The target is a heavy-metal-associated domain-containing protein from Pseudoflavonifractor.

Target sequence: MDSQHAYFSIANLNGTRGAAQIMQQLNTTPGVLSVQVSIRRQQVAVQYDASGIQQPQIRQKLSDMGYQSSTALSF

Starting minibinder: MNKKKKKIEVMIGGPFNDEKGRPIGFMKEVVFEASEEGVRKALKEIMAEVKNASPEQQKEFKKSVEKFLKEQLEEAKEEED

In silico complex, binder last:
């Protein structure tokens, strides 16, 4: 297992509702280990197993849900 | 300064599955004060929800969550000043 973190800023995060939607979709995504969301700062940190999924695939998941994301090195 | 005591609102999810793919995670909204004590209380509350995870998963999850909470606190301190 090769645990890594990906950091995203979400321009259109819709408060707690948006965070819950992201959590629900990512919690069933193979390779995603945990998710932390800052509601007010519209920031999402994703811990993932790099042998199972990569950052572009995680970003694509966010995009498929309708979120406008940009990557960050950290928060 | 018109600052009042600041609260930080986060949502924490995971660890989602054990090493065999069985669901063990949780999803929880946590609100805590923008202070070192607020972070400690939030972390304690979060870790109480993951006692069923293996010791290794708990340790790694704790590191990840603690780092995240401390980052949120530091950003909140910059806004106060």
């Amino acid at each position: 297992m090769d645990s890594q973190h990906a950091y995203f800023s979400i321009a259109n995060l819709n408060g707690t509702r948006g965070a819950a939607q992201i959590m629900q979709q990512l919690n069933t995504t193979p390779g995603v280990l945990s998710v932390q969301v800052s509601i007010r700062r519209q920031q999402v940190a994703v811990q993932y197993d790099a042998s199972g999924i990569q950052q572009p695939q995680i970003r694509q998941k966010l995009s498929d849900m309708g979120y406008q994301s940009s990557t960050a090195l950290s928060f | 300064m018109n600052k009042k005591k600041k609260k930080i609102e986060v949502m924490i999810g995971g660890p989602f599955n054990d090493e065999k793919g069985r669901p063990i995670g949780f999803m929880k909204e946590v609100v805590f004060e923008a202070s070192e004590e607020g972070v400690r209380k939030a972390l304690k509350e979060i870790m109480a929800e993951v006692k069923n995870a293996s010791p290794e998963q708990q340790k790694e999850f704790k590191k990840s969550v603690e780092k995240f909470l401390k980052e949120q606190l530091e950003e909140a301190k910059e806004e106060e000043d």

All structures and binding effects described here are computed predictions, not measurements.

## Step 1: V10->I + Q72->A

Grafting V10->I + Q72->A onto the starting design, our first template, loosens its predicted grip. Q72, on the binder's second helix, hydrogen bonds to target S38, which alanine's methyl group cannot do. Position 10, on the first strand, only grazes the target with either side chain. The lost bond is the likelier cause, though the mutations are not tested separately. Both are dropped.

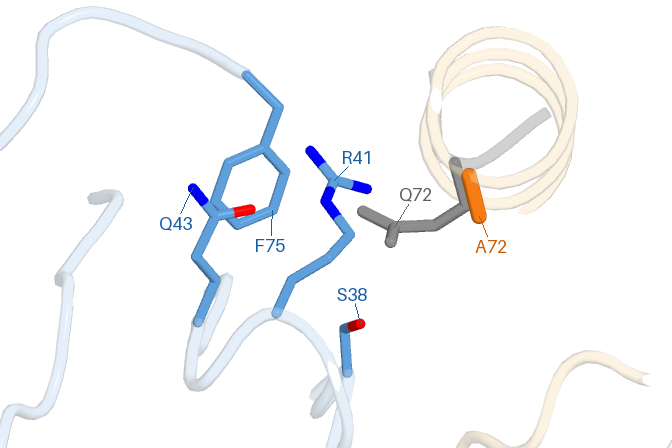
Q72->A near target S38, R41, Q43 and F75, with the old side chain in gray, the new one in orange and target residues in blue. Here and below, any dashes link polar atoms that lie close in one sampled model; the text goes by what most predictions agree on, which may be fewer bonds.

## Step 2: G13->S + S64->M

The binder bearing G13->S + S64->M is predicted to fall far short of the template. Binder G13 pairs backbone to backbone with target V35. Serine keeps that pairing, adds hydrogen bonds to target N27 and V35, and touches M23. On the second helix, methionine trades S64's hydrogen bonds to target H5 and Q36 for packing against those residues and Q47. The added contacts bring no net benefit, perhaps because the larger side chains crowd the interface.

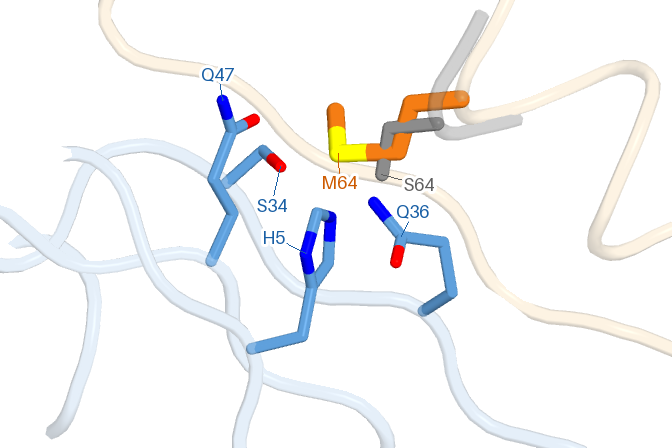
S64->M among target H5, S34, Q36 and Q47.

## Step 3: G13->A + E71->L

The G13->A + E71->L change seems to make little difference to predicted binding. Alanine preserves the backbone bond to target V35 and reaches M23, while leucine gives up the binder's faint contact from E71 to target F75. Position 13 apparently has room for a methyl group, but with no gain, the template stays.

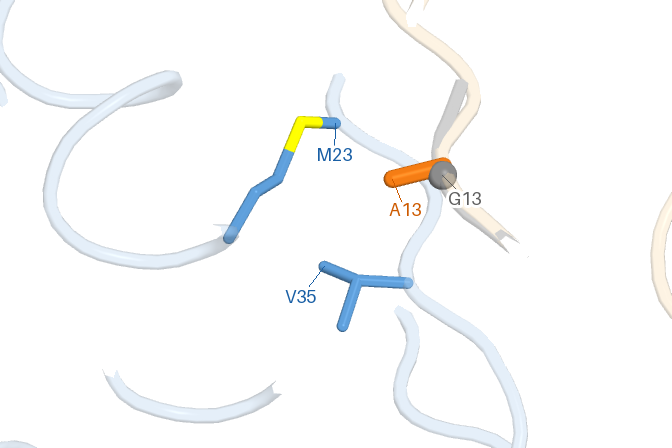
G13->A beside target M23 and V35.

## Step 4: M11->Y + E29->M

With M11->Y + E29->M applied, binding is expected to hold about steady. Binder M11 lies against A19, A20 and M23 on the target's helix. Tyrosine meets target T16, A19 and I39 instead, and keeps the backbone bond to V37. Binder E29 only skims target T16, and its replacement makes no lasting contact. One set of packing interactions may be standing in for another. Neither mutation is kept.

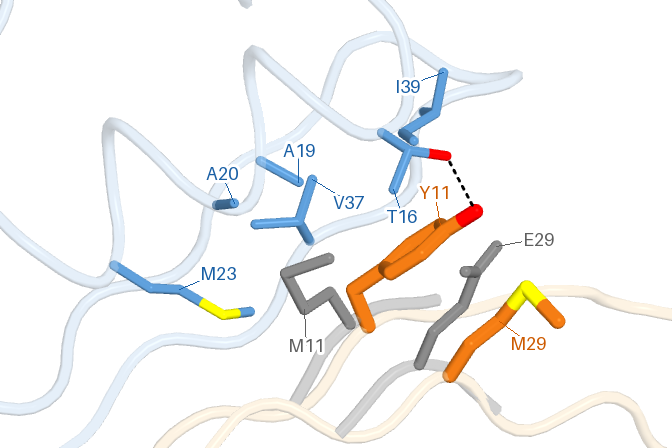
M11->Y + E29->M with target T16, A19, A20, M23, V37 and I39.

## Step 5: F16->L + S64->M

With F16->L + S64->M, modelled binding comes out weaker than the template's. Binder F16 spreads over target N27 and V32 through V35, with a backbone bond to L33, whereas the smaller leucine merely brushes L33. Methionine at binder position 64 again removes the hydrogen bonds to target H5 and Q36. Either mutation could be responsible, although S64->M has now appeared in two setbacks.

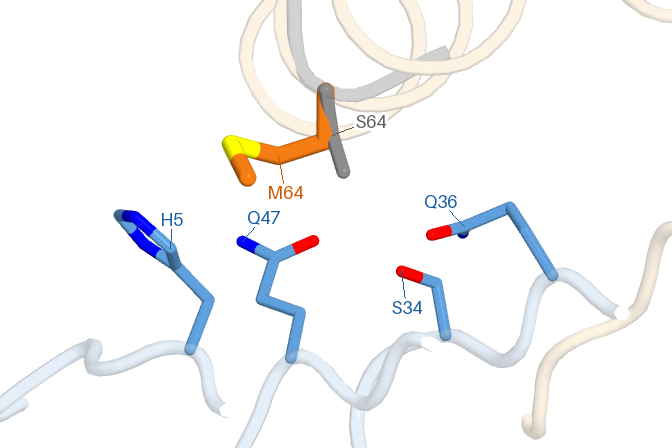
S64->M facing target H5, S34, Q36 and Q47.

## Step 6: S64->K + E79->D

Grafting S64->K + E79->D onto the template weakens its computed hold. Lysine rests against target Q47 and loses serine's hydrogen bonds. Further along the helix, the shorter aspartate moves the binder's salt bridge from target R41 to R40. That switch may carry a cost, but it also looks increasingly as though long side chains fit poorly at binder position 64.

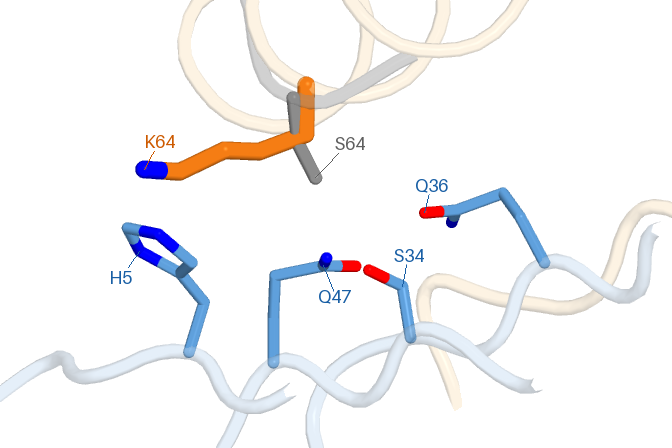
S64->K alongside target H5, S34, Q36 and Q47.

## Step 7: S54->V + S64->A

The binder bearing S54->V + S64->A outperforms the template in the prediction. Binder position 54 sits in a loop, with no steady target contact before or after. A64 gives up the hydrogen bonds to target H5 and Q36, leaving only light contact with them, S34 and Q47.

The contacts alone don't explain the gain. Alanine favors helices and has no hydroxyl to strip of water, so it may suit a close-fitting spot, though the valine could also contribute. This design becomes the template.

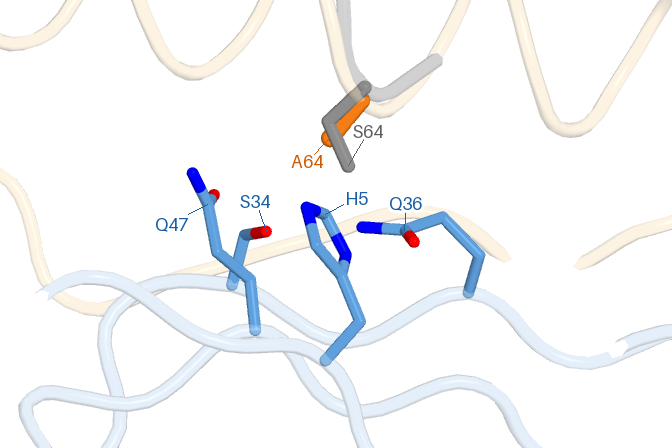
S64->A opposite target H5, S34, Q36 and Q47.

## Step 8: F68->Y + E75->V

The F68->Y + E75->V change seems to hurt predicted binding. Binder F68 covers target Q36, V37, S38, A45 and F75. Tyrosine hydrogen bonds to the backbone of target S38 but retains packing only with Q36 and A45. Valine still touches target R41, without E75's salt bridge. The bonds from binder E9 to target I39 and from binder Q72 to target S38 also disappear, suggesting a wider disturbance. The template stands.

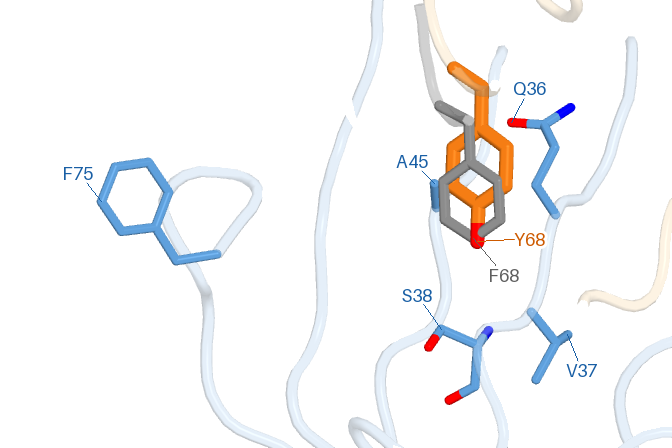
F68->Y over target Q36, V37, S38, A45 and F75.

## Step 9: E60->R + K77->L

With E60->R + K77->L applied, binding is predicted to improve. Binder E60 hardly reaches target S3 and Q47, whereas arginine settles against target M1 and L33. Those are nonpolar partners, so arginine's length and hydrocarbon stem may matter more than its charge. Binder position 77 stays out of steady contact, making R60 the more obvious, though unproven, contributor. Both mutations join the template.

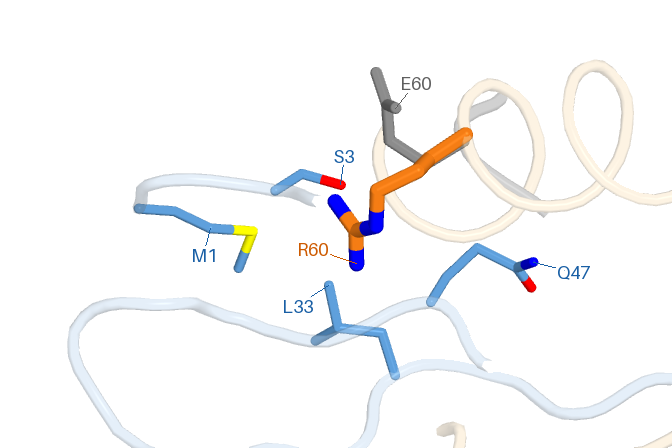
E60->R near target M1, S3, L33 and Q47.

## Step 10: F68->L + E75->W

With F68->L + E75->W, computed binding comes out far weaker than the template's. Leucine picks up target Y7 but lets go of V37 and S38. Tryptophan lies against target R41 with no negative charge to offer it. As in step 8, binder E9 and Q72 lose their bonds to target I39 and S38, respectively. Both steps alter the ring and the salt bridge together, so their costs can't be separated.

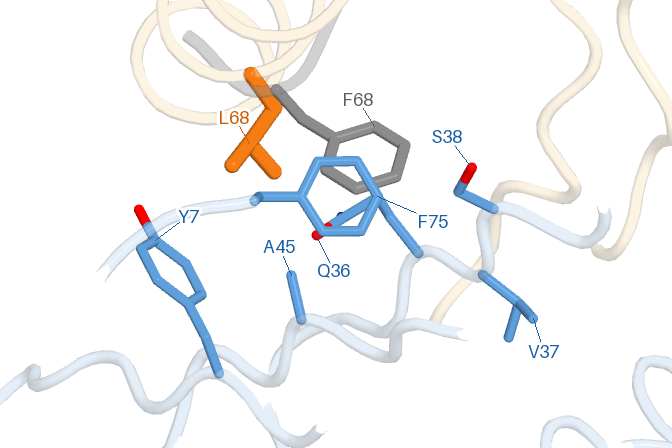
F68->L with target Y7, Q36, V37, S38, A45 and F75.

## Step 11: V10->A + M11->Q

Grafting V10->A + M11->Q onto the template greatly loosens its predicted grip. Glutamine keeps the backbone bond to target V37 and contact with A19 and M23, but loses A20. Binder E9's backbone bond to target I39 goes too.

A polar amide probably suits this greasy patch less well than methionine or the tyrosine ring tolerated in step 4. Binder V10 has little target contact, but valine favors strands, so alanine could weaken the strand itself. Neither mutation is kept.

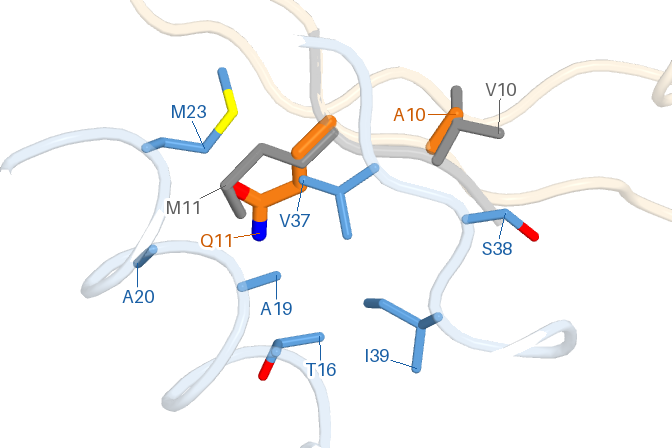
V10->A + M11->Q beside target T16, A19, A20, M23, V37, S38 and I39.

## Step 12: F68->I + E79->D

The binder bearing F68->I + E79->D is predicted to underperform the template. Isoleucine reaches target Y7, Q36 and F75 but misses V37, S38 and A45, while aspartate again swaps target R41 for R40. Binder E9 and Q72 once more lose their bonds to the target. Those losses don't accompany E79->D in step 6, which suggests that the binder's flat F68 ring helps seat the surrounding interface.

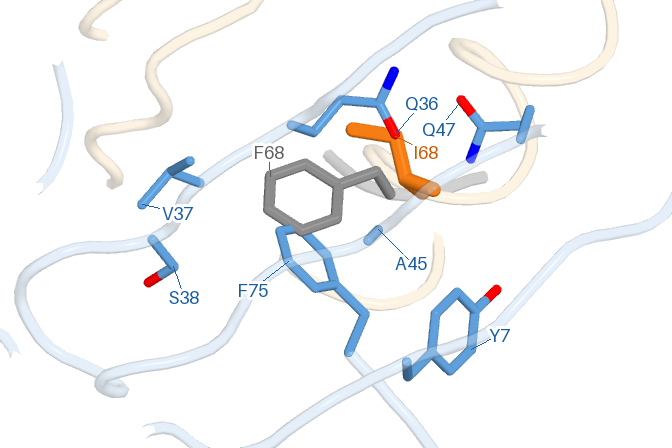
F68->I among target Y7, Q36, V37, S38, A45, Q47 and F75.

## Step 13: V65->N + F68->M

The V65->N + F68->M change seems to hurt predicted binding badly. In the template, V65 lightly touches target Q36, which also lies under binder F68. The variant cannot be placed reliably on the target, so there are no new contacts to interpret. Losing the ring is a plausible cause, as is putting asparagine, a polar residue and poor helix former, into the helix.

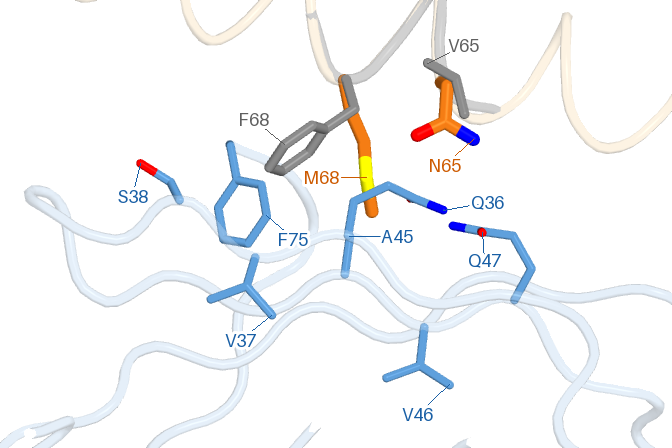
V65->N + F68->M, laid onto the template's pose, near target Q36, V37, S38, A45, V46, Q47 and F75.

## Step 14: I12->V + G25->M

With I12->V + G25->M applied, binding is expected to strengthen. Valine maintains isoleucine's contact with target Q36 using one less carbon. On the binder's second strand, methionine reaches target N27, where glycine has no side chain to offer. Binder Q72 also nestles against target S38. The gain could reflect better coverage of the target's helix, an easier fit at binder position 12, or both. The pair is carried forward in the new template.

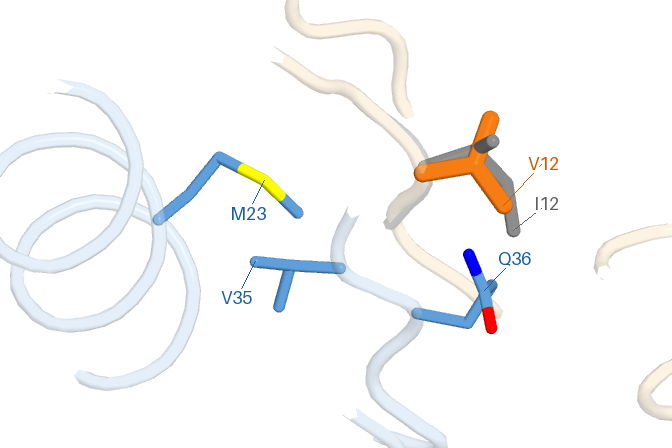
I12->V next to target M23, V35 and Q36.

## Step 15: E9->Q + E75->D

With E9->Q + E75->D, predicted binding comes out weaker than the template's. Glutamine keeps E9's contacts with target I39 and gains a hydrogen bond to T16, but binder E29 loses its hold on both of those residues. Aspartate preserves the salt bridge to target R41 while dropping the contact with F75 and the hydrogen bond to Q43. Reach may therefore matter alongside charge at binder position 75, though the reshuffle around target T16 could also be to blame.

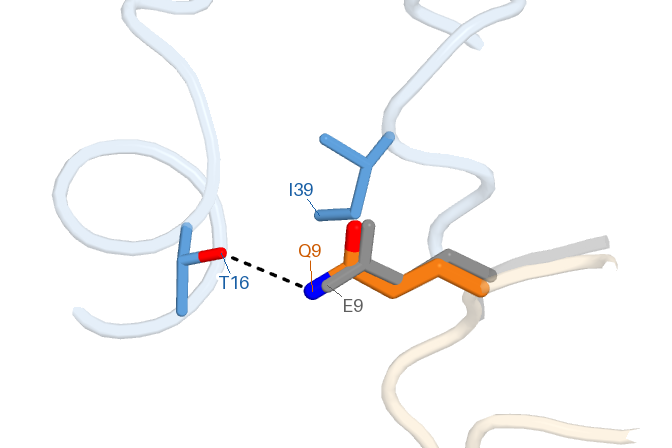
E9->Q beside target T16 and I39.

## Step 16: G14->A + M25->L

Grafting G14->A + M25->L onto the template leaves its modelled grip about the same. Where G14 only skims the target, alanine touches target S34 and makes a backbone hydrogen bond to N27. Leucine, however, just grazes target N27 and T28, and binder P15 loses contact with target N27 and L33. The gains and losses plausibly cancel, and the template is retained.

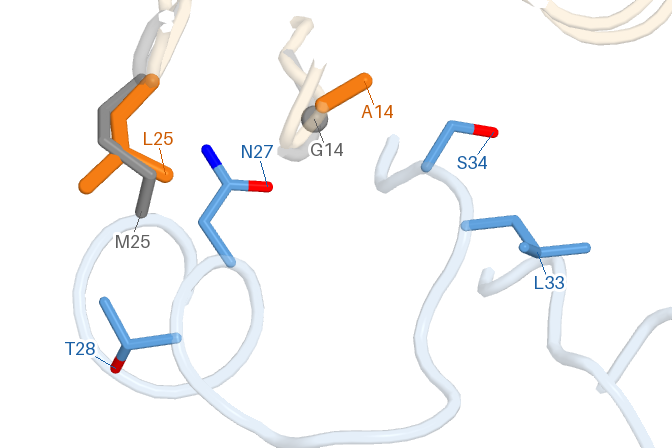
G14->A + M25->L near target N27, T28, L33 and S34.

## Step 17: F68->L + Q72->H

The binder bearing F68->L + Q72->H is predicted to trail the template by a wide margin. Of the patch beneath the original ring, leucine holds only target Q36 and F75. Histidine keeps a hydrogen bond to target S38 and touches R41, but loses the bond to Q43. Binder E79's salt bridge to target R41 also breaks. Both mutations may contribute, and both are dropped.

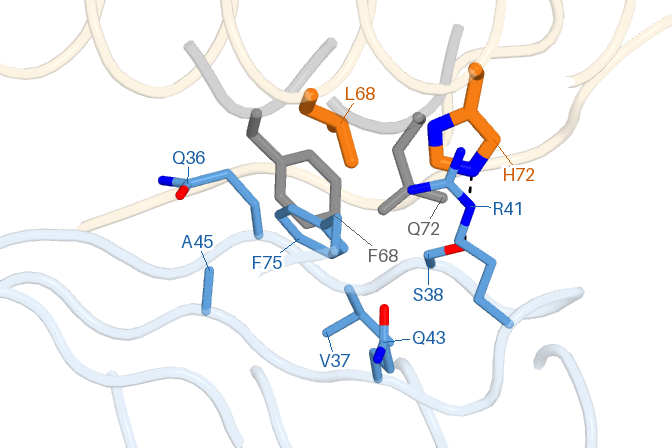
F68->L + Q72->H with target Q36, V37, S38, R41, Q43, A45 and F75.

## What this target wants

The best design comes from step 14 and carries I12->V + G25->M + S54->V + E60->R + S64->A + K77->L. It is predicted to bind far better than the starting design, with a confidently modelled interface.

Final sequence: MNKKKKKIEVMVGGPFNDEKGRPIMFMKEVVFEASEEGVRKALKEIMAEVKNAVPEQQKRFKKAVEKFLKEQLEEALEEED

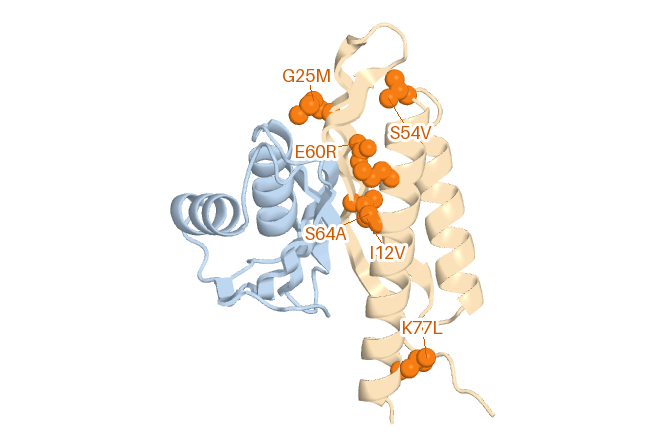
The final complex, with the target in pale blue, the binder in pale orange and side chains that differ from the start as orange spheres.

The predictions favor a binder that pairs a strand with the target's own, here through backbone bonds from binder E9, M11 and G13 to target I39, V37 and V35. Beside that pairing, the target's helix appears to prefer largely nonpolar partners, supplied by binder M11, M25 and M27. Tyrosine looks tolerable at binder position 11, as does alanine at 13.

On the binder's second helix, the clearest preference is for phenylalanine at 68: every variant with tyrosine, leucine, isoleucine or methionine there fares worse. Around it, the predictions favor a small alanine at 64, a long arginine at 60 reaching target M1 and L33, glutamine at 72 bonding to target S38 and Q43, and glutamates at 75 and 79 pairing with target R41.

Because the mutations come in pairs, each preference is an inference. On that evidence, the binder changes to avoid are a long side chain at 64, glutamine at 11 together with alanine at 10, shortening the acids at 75 and 79, removing the charge at 75, and replacing F68.